A tryptophan in one of the target's loops lies against several residues of the starting nanobody's CDR3. The target is an MmcQ/YjbR family DNA-binding protein from an unclassified Bartonella, possibly a single domain of it. Every structure here is computed rather than measured, as is every verdict on whether a swap strengthens, weakens or maintains binding.

Target sequence: MSLYDVKDFDEFVTSLKSVTLHDQWHARVAKIGGKFFAALGVKGGLWVDCLVFKVAPSSYLMMLEQDGIKRAPYTSSTWPAVHKNSELTDDELKIYIARPYDIVVKSLTRKKRQECGVE

Starting nanobody: EVQLVESGGGLVQPGGSLRLSCAASGVTSSNYVMGWFRQAPGKGREFVATHESKKNSGRTNYADSVKGRFTISRDNAGNSVYLQMNSLRAEDTAVYYCLFFYYDFDSGILYPEYWGQGTQVTVSS

Numbering is sequential along each chain, not by an antibody scheme. That tryptophan is the target's Trp25, and nearby the target's Tyr74 meets all three CDRs. Each trial modifies the incumbent, the best design so far, and is compared with it.

The first trial pairs leucine 110 to proline with tyrosine 111 to arginine, and is expected to hurt badly. The binder's Leu110 rests on the target's Gln24, Trp25, Val29 and Phe36, with a backbone hydrogen bond to Gln24, while its Tyr111 backbone bonds to Trp25. The variant cannot be placed reliably. Proline lacks a backbone NH and might disrupt this arrangement, but either swap could be responsible.

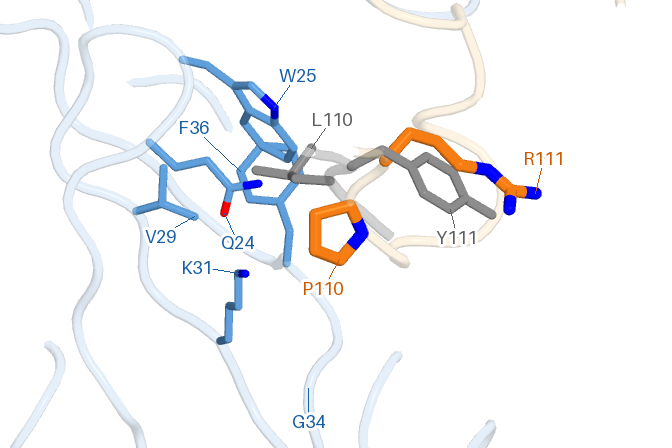
Leucine 110 to proline and tyrosine 111 to arginine near the target's Gln24, Trp25 and Phe36, with old side chains gray, new ones orange and target residues blue. The close-ups each come from a single predicted structure, whose polar contacts are dashed; a bond that most other predictions lack is treated as absent in the text.

On its own, leucine 110 to histidine is also expected to hurt severely. No dependable model of the complex emerges. A flat, polar ring is probably a poor substitute for leucine against the target's greasy Trp25, Val29 and Phe36.

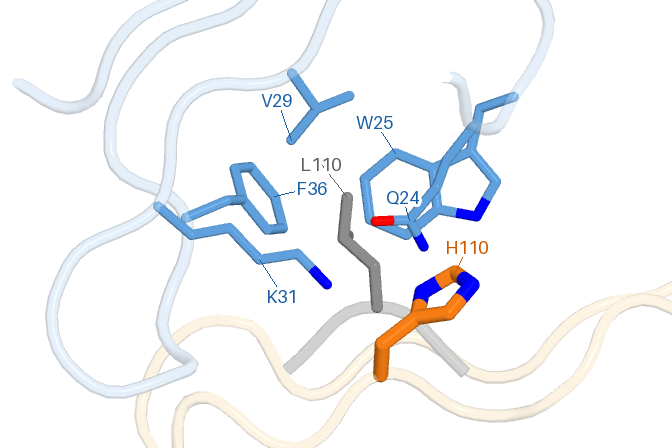
Leucine 110 to histidine beside the target's Trp25, Val29 and Phe36.

Tyrosine 111 to glutamine should make little difference. The binder keeps its backbone hydrogen bond from this position to the target's Trp25, although the one from its Leu110 to the target's Gln24 disappears. The tyrosine ring appears dispensable, consistent with a contact made through the main chain. The incumbent stays.

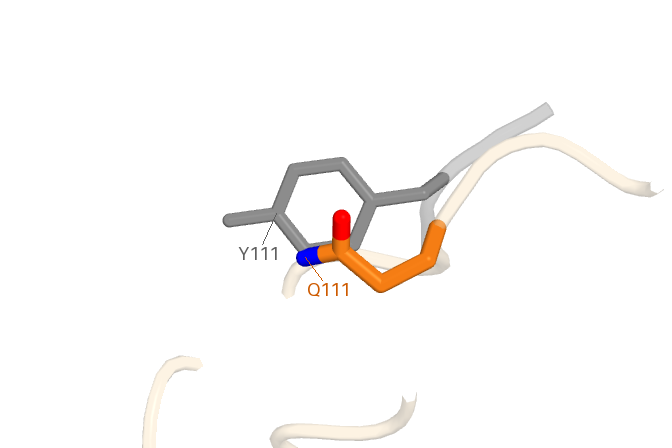
Tyrosine 111 to glutamine, with no target residue near enough to draw.

In CDR2, glutamate 52 to leucine is expected to hurt. The binder's glutamate forms a salt bridge with the target's Arg71, which leucine cannot do, and the variant's placement is uncertain. The acid may also offset repulsion between that arginine and the binder's nearby Arg59.

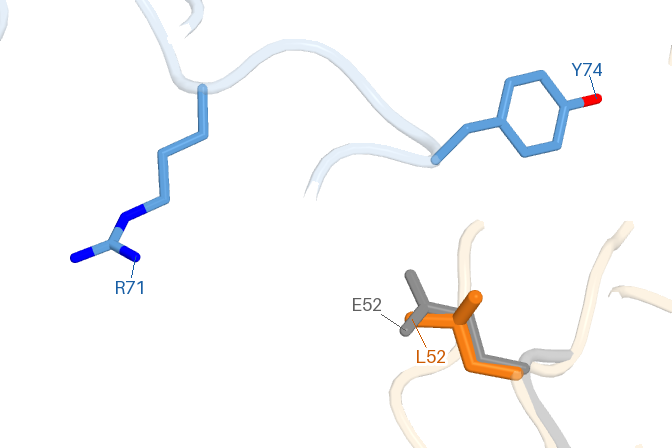
Glutamate 52 to leucine beside the target's Arg71 and Tyr74.

The expectation for leucine 110 to aspartate is that it hurts, too. The model settles on no trustworthy arrangement. A short, charged side chain would cover less of the target's Trp25, Val29 and Phe36 and be costly to strip of water.

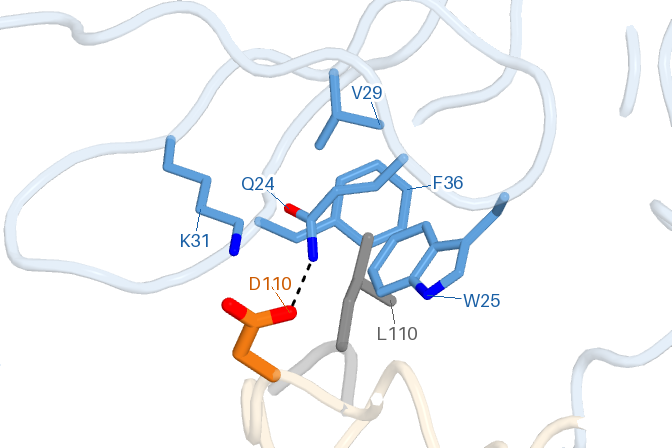
Aspartate in place of leucine 110, with the target's Gln24, Trp25, Val29 and Phe36.

Together, serine 107 to threonine and leucine 110 to isoleucine are expected to hurt. The binder's Ser107 only grazes the target's Lys35, whereas Leu110 is well engaged, and the variant has no reliable fit. Isoleucine is hydrophobic but branches closer to the backbone, so shape may matter, though the threonine cannot be excluded as the cause.

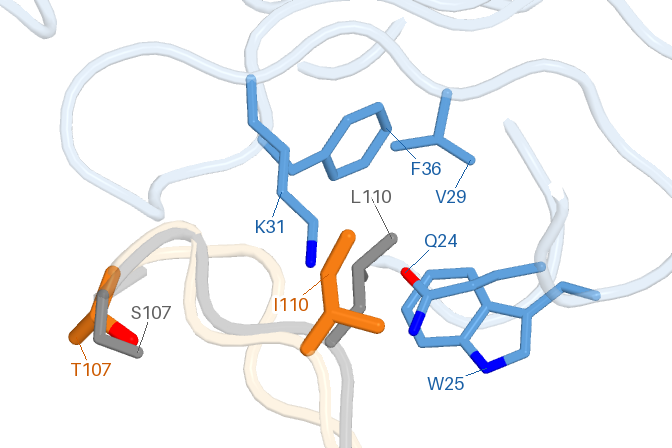
Serine 107 to threonine and leucine 110 to isoleucine, with the target's Trp25, Val29 and Phe36.

Tyrosine 111 to valine is expected to hurt a great deal. The old contact, a backbone bond to the target's Trp25, does not explain this, and the new complex is too uncertain to inspect. Since glutamine is tolerated, valine's branching may disturb the shape of the binder's loop.

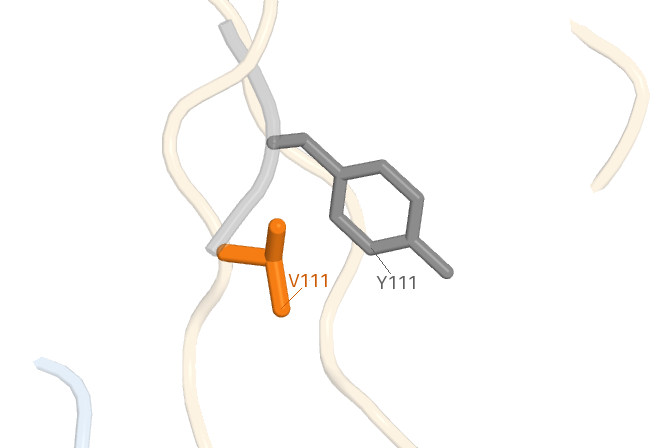
Valine replacing tyrosine 111, with no target residue within drawing range.

Combining tyrosine 103 to arginine with tyrosine 111 to tryptophan is likewise expected to hurt sharply. In the incumbent, both tyrosines meet the target's Trp25, the first by packing and the second through its backbone. With no credible model of the variant, the effects of added charge and added bulk cannot be separated.

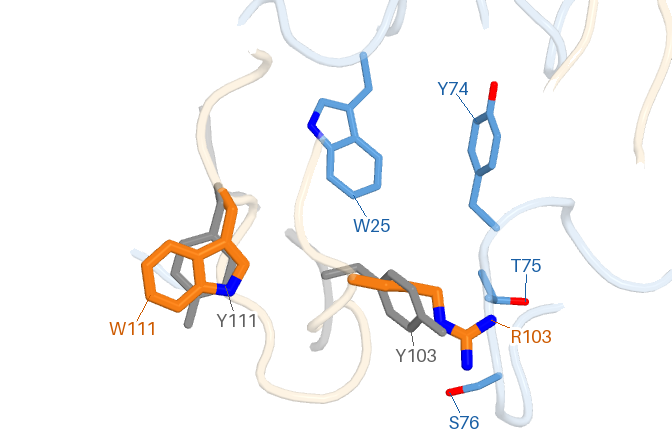
Tyrosine 103 to arginine and tyrosine 111 to tryptophan near the target's Trp25 and Tyr74.

Glycine 58 to tyrosine with phenylalanine 105 to isoleucine is expected to help greatly, and this design becomes the incumbent. The binder's Phe105 lies among the target's Trp25, Phe36, Trp47, Tyr74, Thr75 and Trp79, yet Ile105 shows no persistent contact in this model. Position 58 shows none before or after. The contacts therefore leave the gain unexplained, and neither swap can claim it alone.

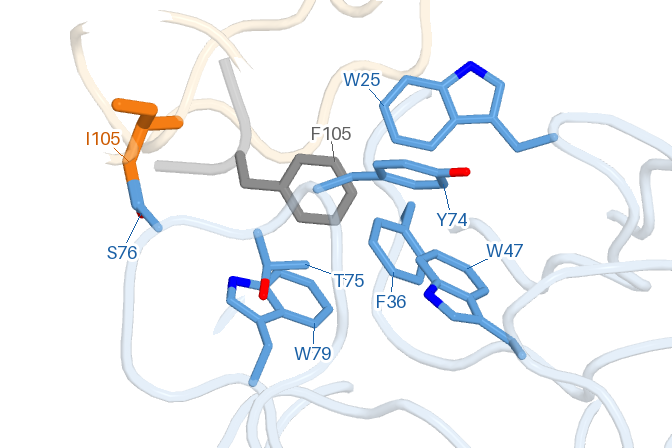
Phenylalanine 105 to isoleucine among the target's Trp25, Phe36, Trp47, Tyr74 and Trp79.

Next, glutamate 52 to methionine with phenylalanine 101 to valine is expected to hurt heavily. The binder's Glu52 now touches the target's Tyr74 and bonds to its backbone, besides pairing with Arg71, while the binder's Phe101 contacts both Trp25 and Tyr74. The variant cannot be positioned with confidence. Losing the acid, the ring or both could account for that.

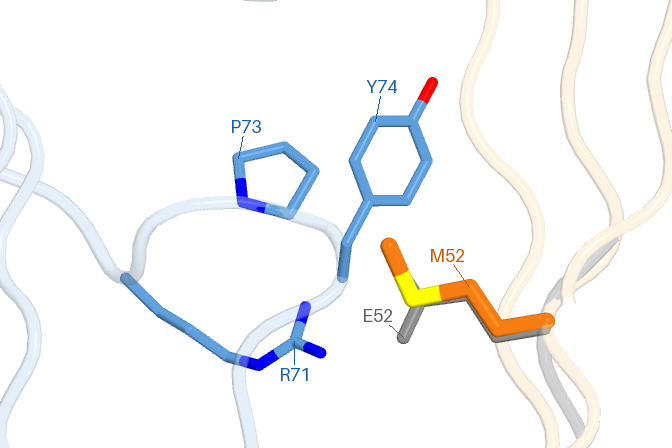
Glutamate 52 to methionine near the target's Arg71, Pro73 and Tyr74, with the variant laid onto the earlier design's pose.

Phenylalanine 101 to glycine, tried alone, is expected to hurt markedly. No reliable complex is predicted. Removing the side chain presumably leaves a gap against the target's Trp25 and Tyr74, and glycine may also loosen CDR3.

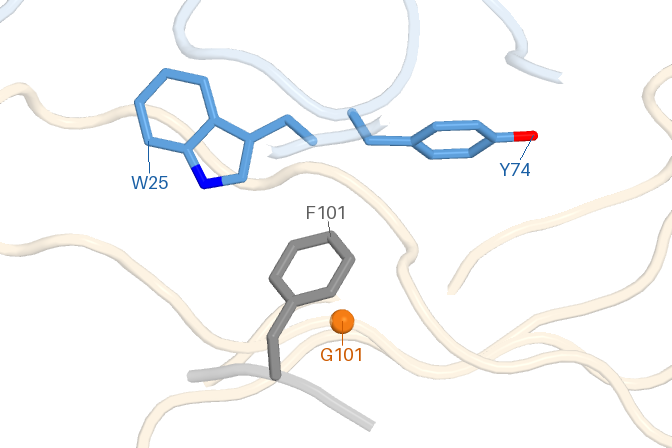
Phenylalanine 101 to glycine beside the target's Trp25 and Tyr74.

Serine 57 to glycine is expected to be about neutral. Neither residue makes lasting contact with the target from this CDR2 position, and the swap is not kept.

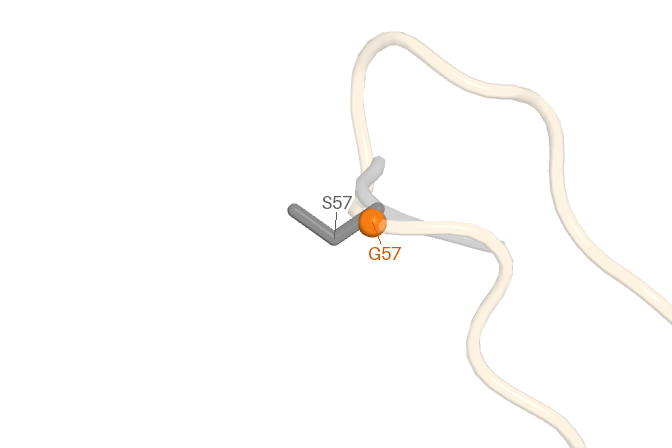
Serine 57 to glycine, with no target residue close enough to show.

With threonine 50 to isoleucine, the change is expected to hurt. The larger side chain keeps its contact with the target's Tyr74 and reaches Leu46, which the binder's Asn61 no longer touches. Meanwhile the binder's Tyr103 leaves the target's Trp25, meets Thr75 and bonds to the backbones of Tyr74 and Ser76. The new contacts bring no net benefit, perhaps because the site prefers a small polar residue at 50.

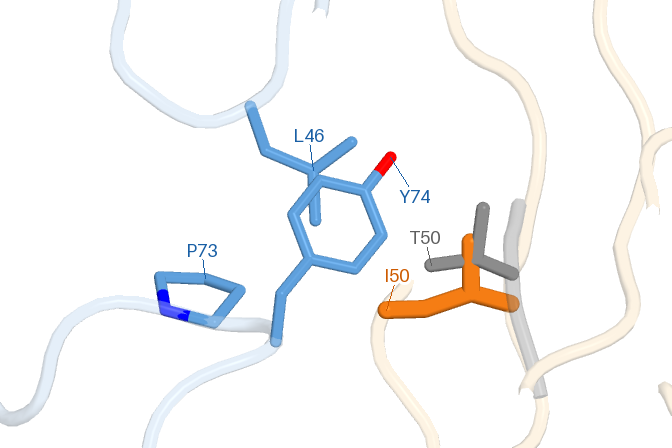
Threonine 50 to isoleucine with the target's Leu46, Pro73 and Tyr74.

Tyrosine 103 to serine is expected to help, and is carried forward. The binder gives up ring packing against the target's Trp25 and Tyr74 for a hydrogen bond to the Tyr74 backbone. Its Thr50 also gains a hydrogen bond to that tyrosine, and its Asp106 comes against the target's Thr75. A compact polar side chain may let these neighbours settle closer.

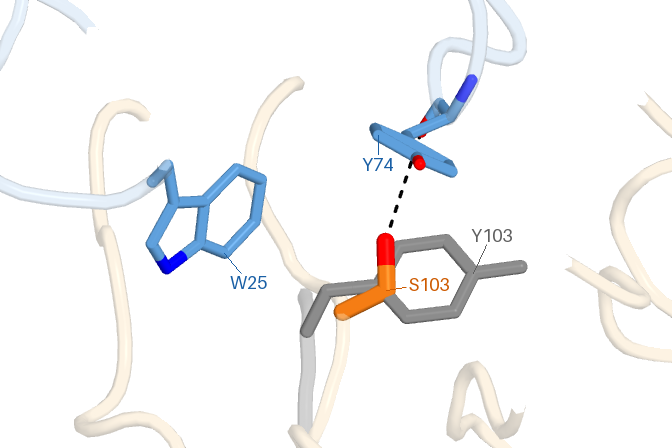
Tyrosine 103 to serine beside the target's Trp25 and Tyr74.

At the same position, serine 103 to asparagine is expected to help further, giving a new incumbent. Both residues bond to the backbone of the target's Tyr74, so the contacts do not distinguish them. The amide's longer reach may allow better geometry.

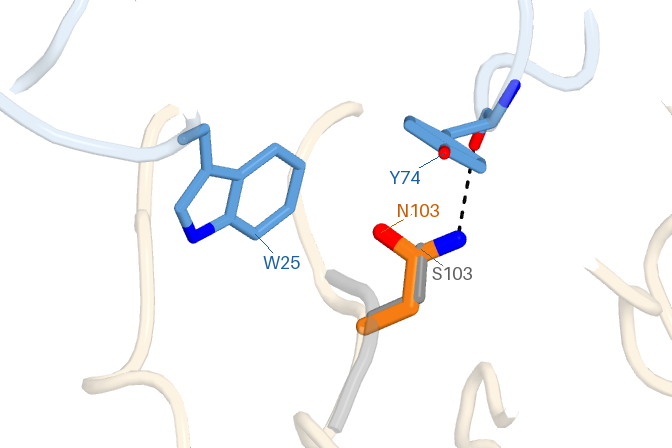
Serine 103 to asparagine next to the target's Trp25 and Tyr74.

Aspartate 106 to isoleucine plus leucine 110 to isoleucine is expected to hurt substantially. The binder's Asp106 lies against the target's Thr75 and Ser76 and hydrogen-bonds to both the side chain and backbone of Ser76. An isoleucine side chain cannot make those bonds, and the swap at 110 reshapes the group facing the target's Trp25, Val29 and Phe36. The resulting model is too doubtful to apportion the loss.

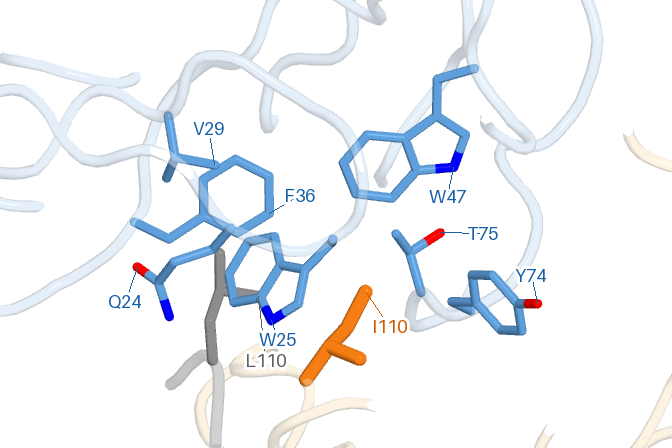
Leucine 110 to isoleucine near the target's Gln24, Trp25, Val29 and Phe36.

Glycine 108 to aspartate is expected to hurt severely. The binder's aspartate touches the target's Lys35 and forms a salt bridge with the target's Lys112, but glycine's backbone bond to Phe36 is gone. The binder's Thr50 also loses its bond to the target's Tyr74, and Asp106 its packing on Thr75 and Ser76, although Asn61 gains contact with Pro73. Adding a side chain seems to displace the loop at a cost the salt bridge cannot repay.

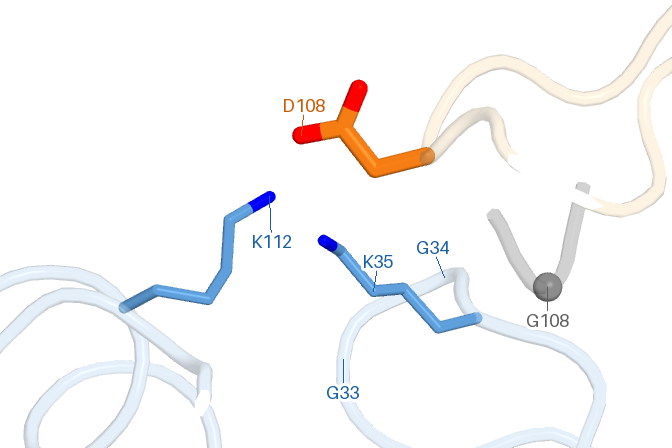
Glycine 108 to aspartate near the target's Lys35 and Lys112, with the old binder laid onto the new pose.

Glycine 108 to lysine with glutamate 113 to asparagine is expected to hurt badly as well. The incumbent's Gly108 pairs with the backbone of the target's Phe36, and its Glu113 lies on Trp25 and bonds to that residue's backbone. The variant finds no convincing placement. Crowding at 108 would fit the aspartate result, but the swap at 113 may contribute.

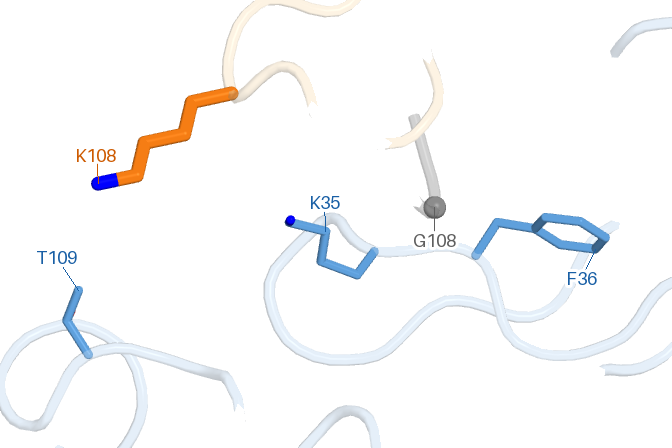
Glycine 108 to lysine near the target's Lys35, Phe36 and Thr109, with the variant laid onto the earlier design's pose.

The best design overall carries glycine 58 to tyrosine, tyrosine 103 to asparagine and phenylalanine 105 to isoleucine. Its predicted binding is far better than the starting design's, and its interface is modelled confidently.

Final nanobody: EVQLVESGGGLVQPGGSLRLSCAASGVTSSNYVMGWFRQAPGKGREFVATHESKKNSYRTNYADSVKGRFTISRDNAGNSVYLQMNSLRAEDTAVYYCLFFYNDIDSGILYPEYWGQGTQVTVSS

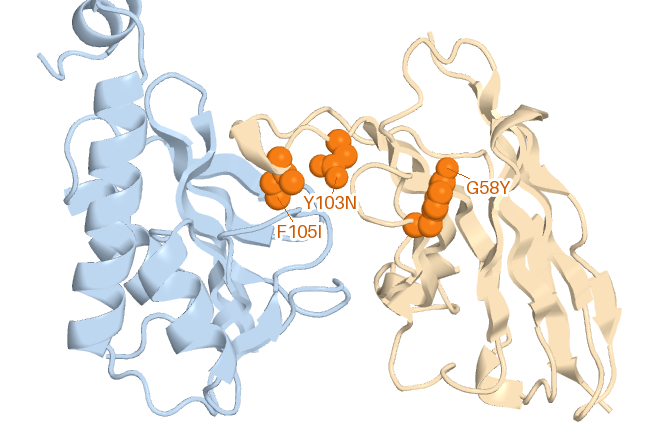
The whole final complex, with the target pale blue, the binder pale orange and side chains that differ from the start as orange spheres.

In this final model, the binder's Ile105 does nestle against the target's Trp25, Phe36, Trp47, Tyr74 and Thr75. The binder's Glu52 retains its contacts with Tyr74 but shows no salt bridge to Arg71. The framework contributes too, with Phe37 and Trp115 on the target's His26, and Phe47 along the target's Gly44 to Leu46.

The predictions favor hydrophobic side chains against the target's aromatic patch: phenylalanine at binder position 101, leucine at 110, and isoleucine at 105, the last introduced only alongside Tyr58. Around the target's Tyr74 they favor hydrogen-bonding residues, namely Thr50, Glu52 and Asn103. The binder's Asp106 and Glu113 also look worth keeping, though neither is tested alone. Glycine suits 108, where the backbone meets the target's Phe36, and either tyrosine or glutamine serves at 111. The models disfavor polar residues at 110, valine at 111, loss of the ring at 101, greasy replacements at 50 or 52, and a side chain at 108, even one that gains a salt bridge.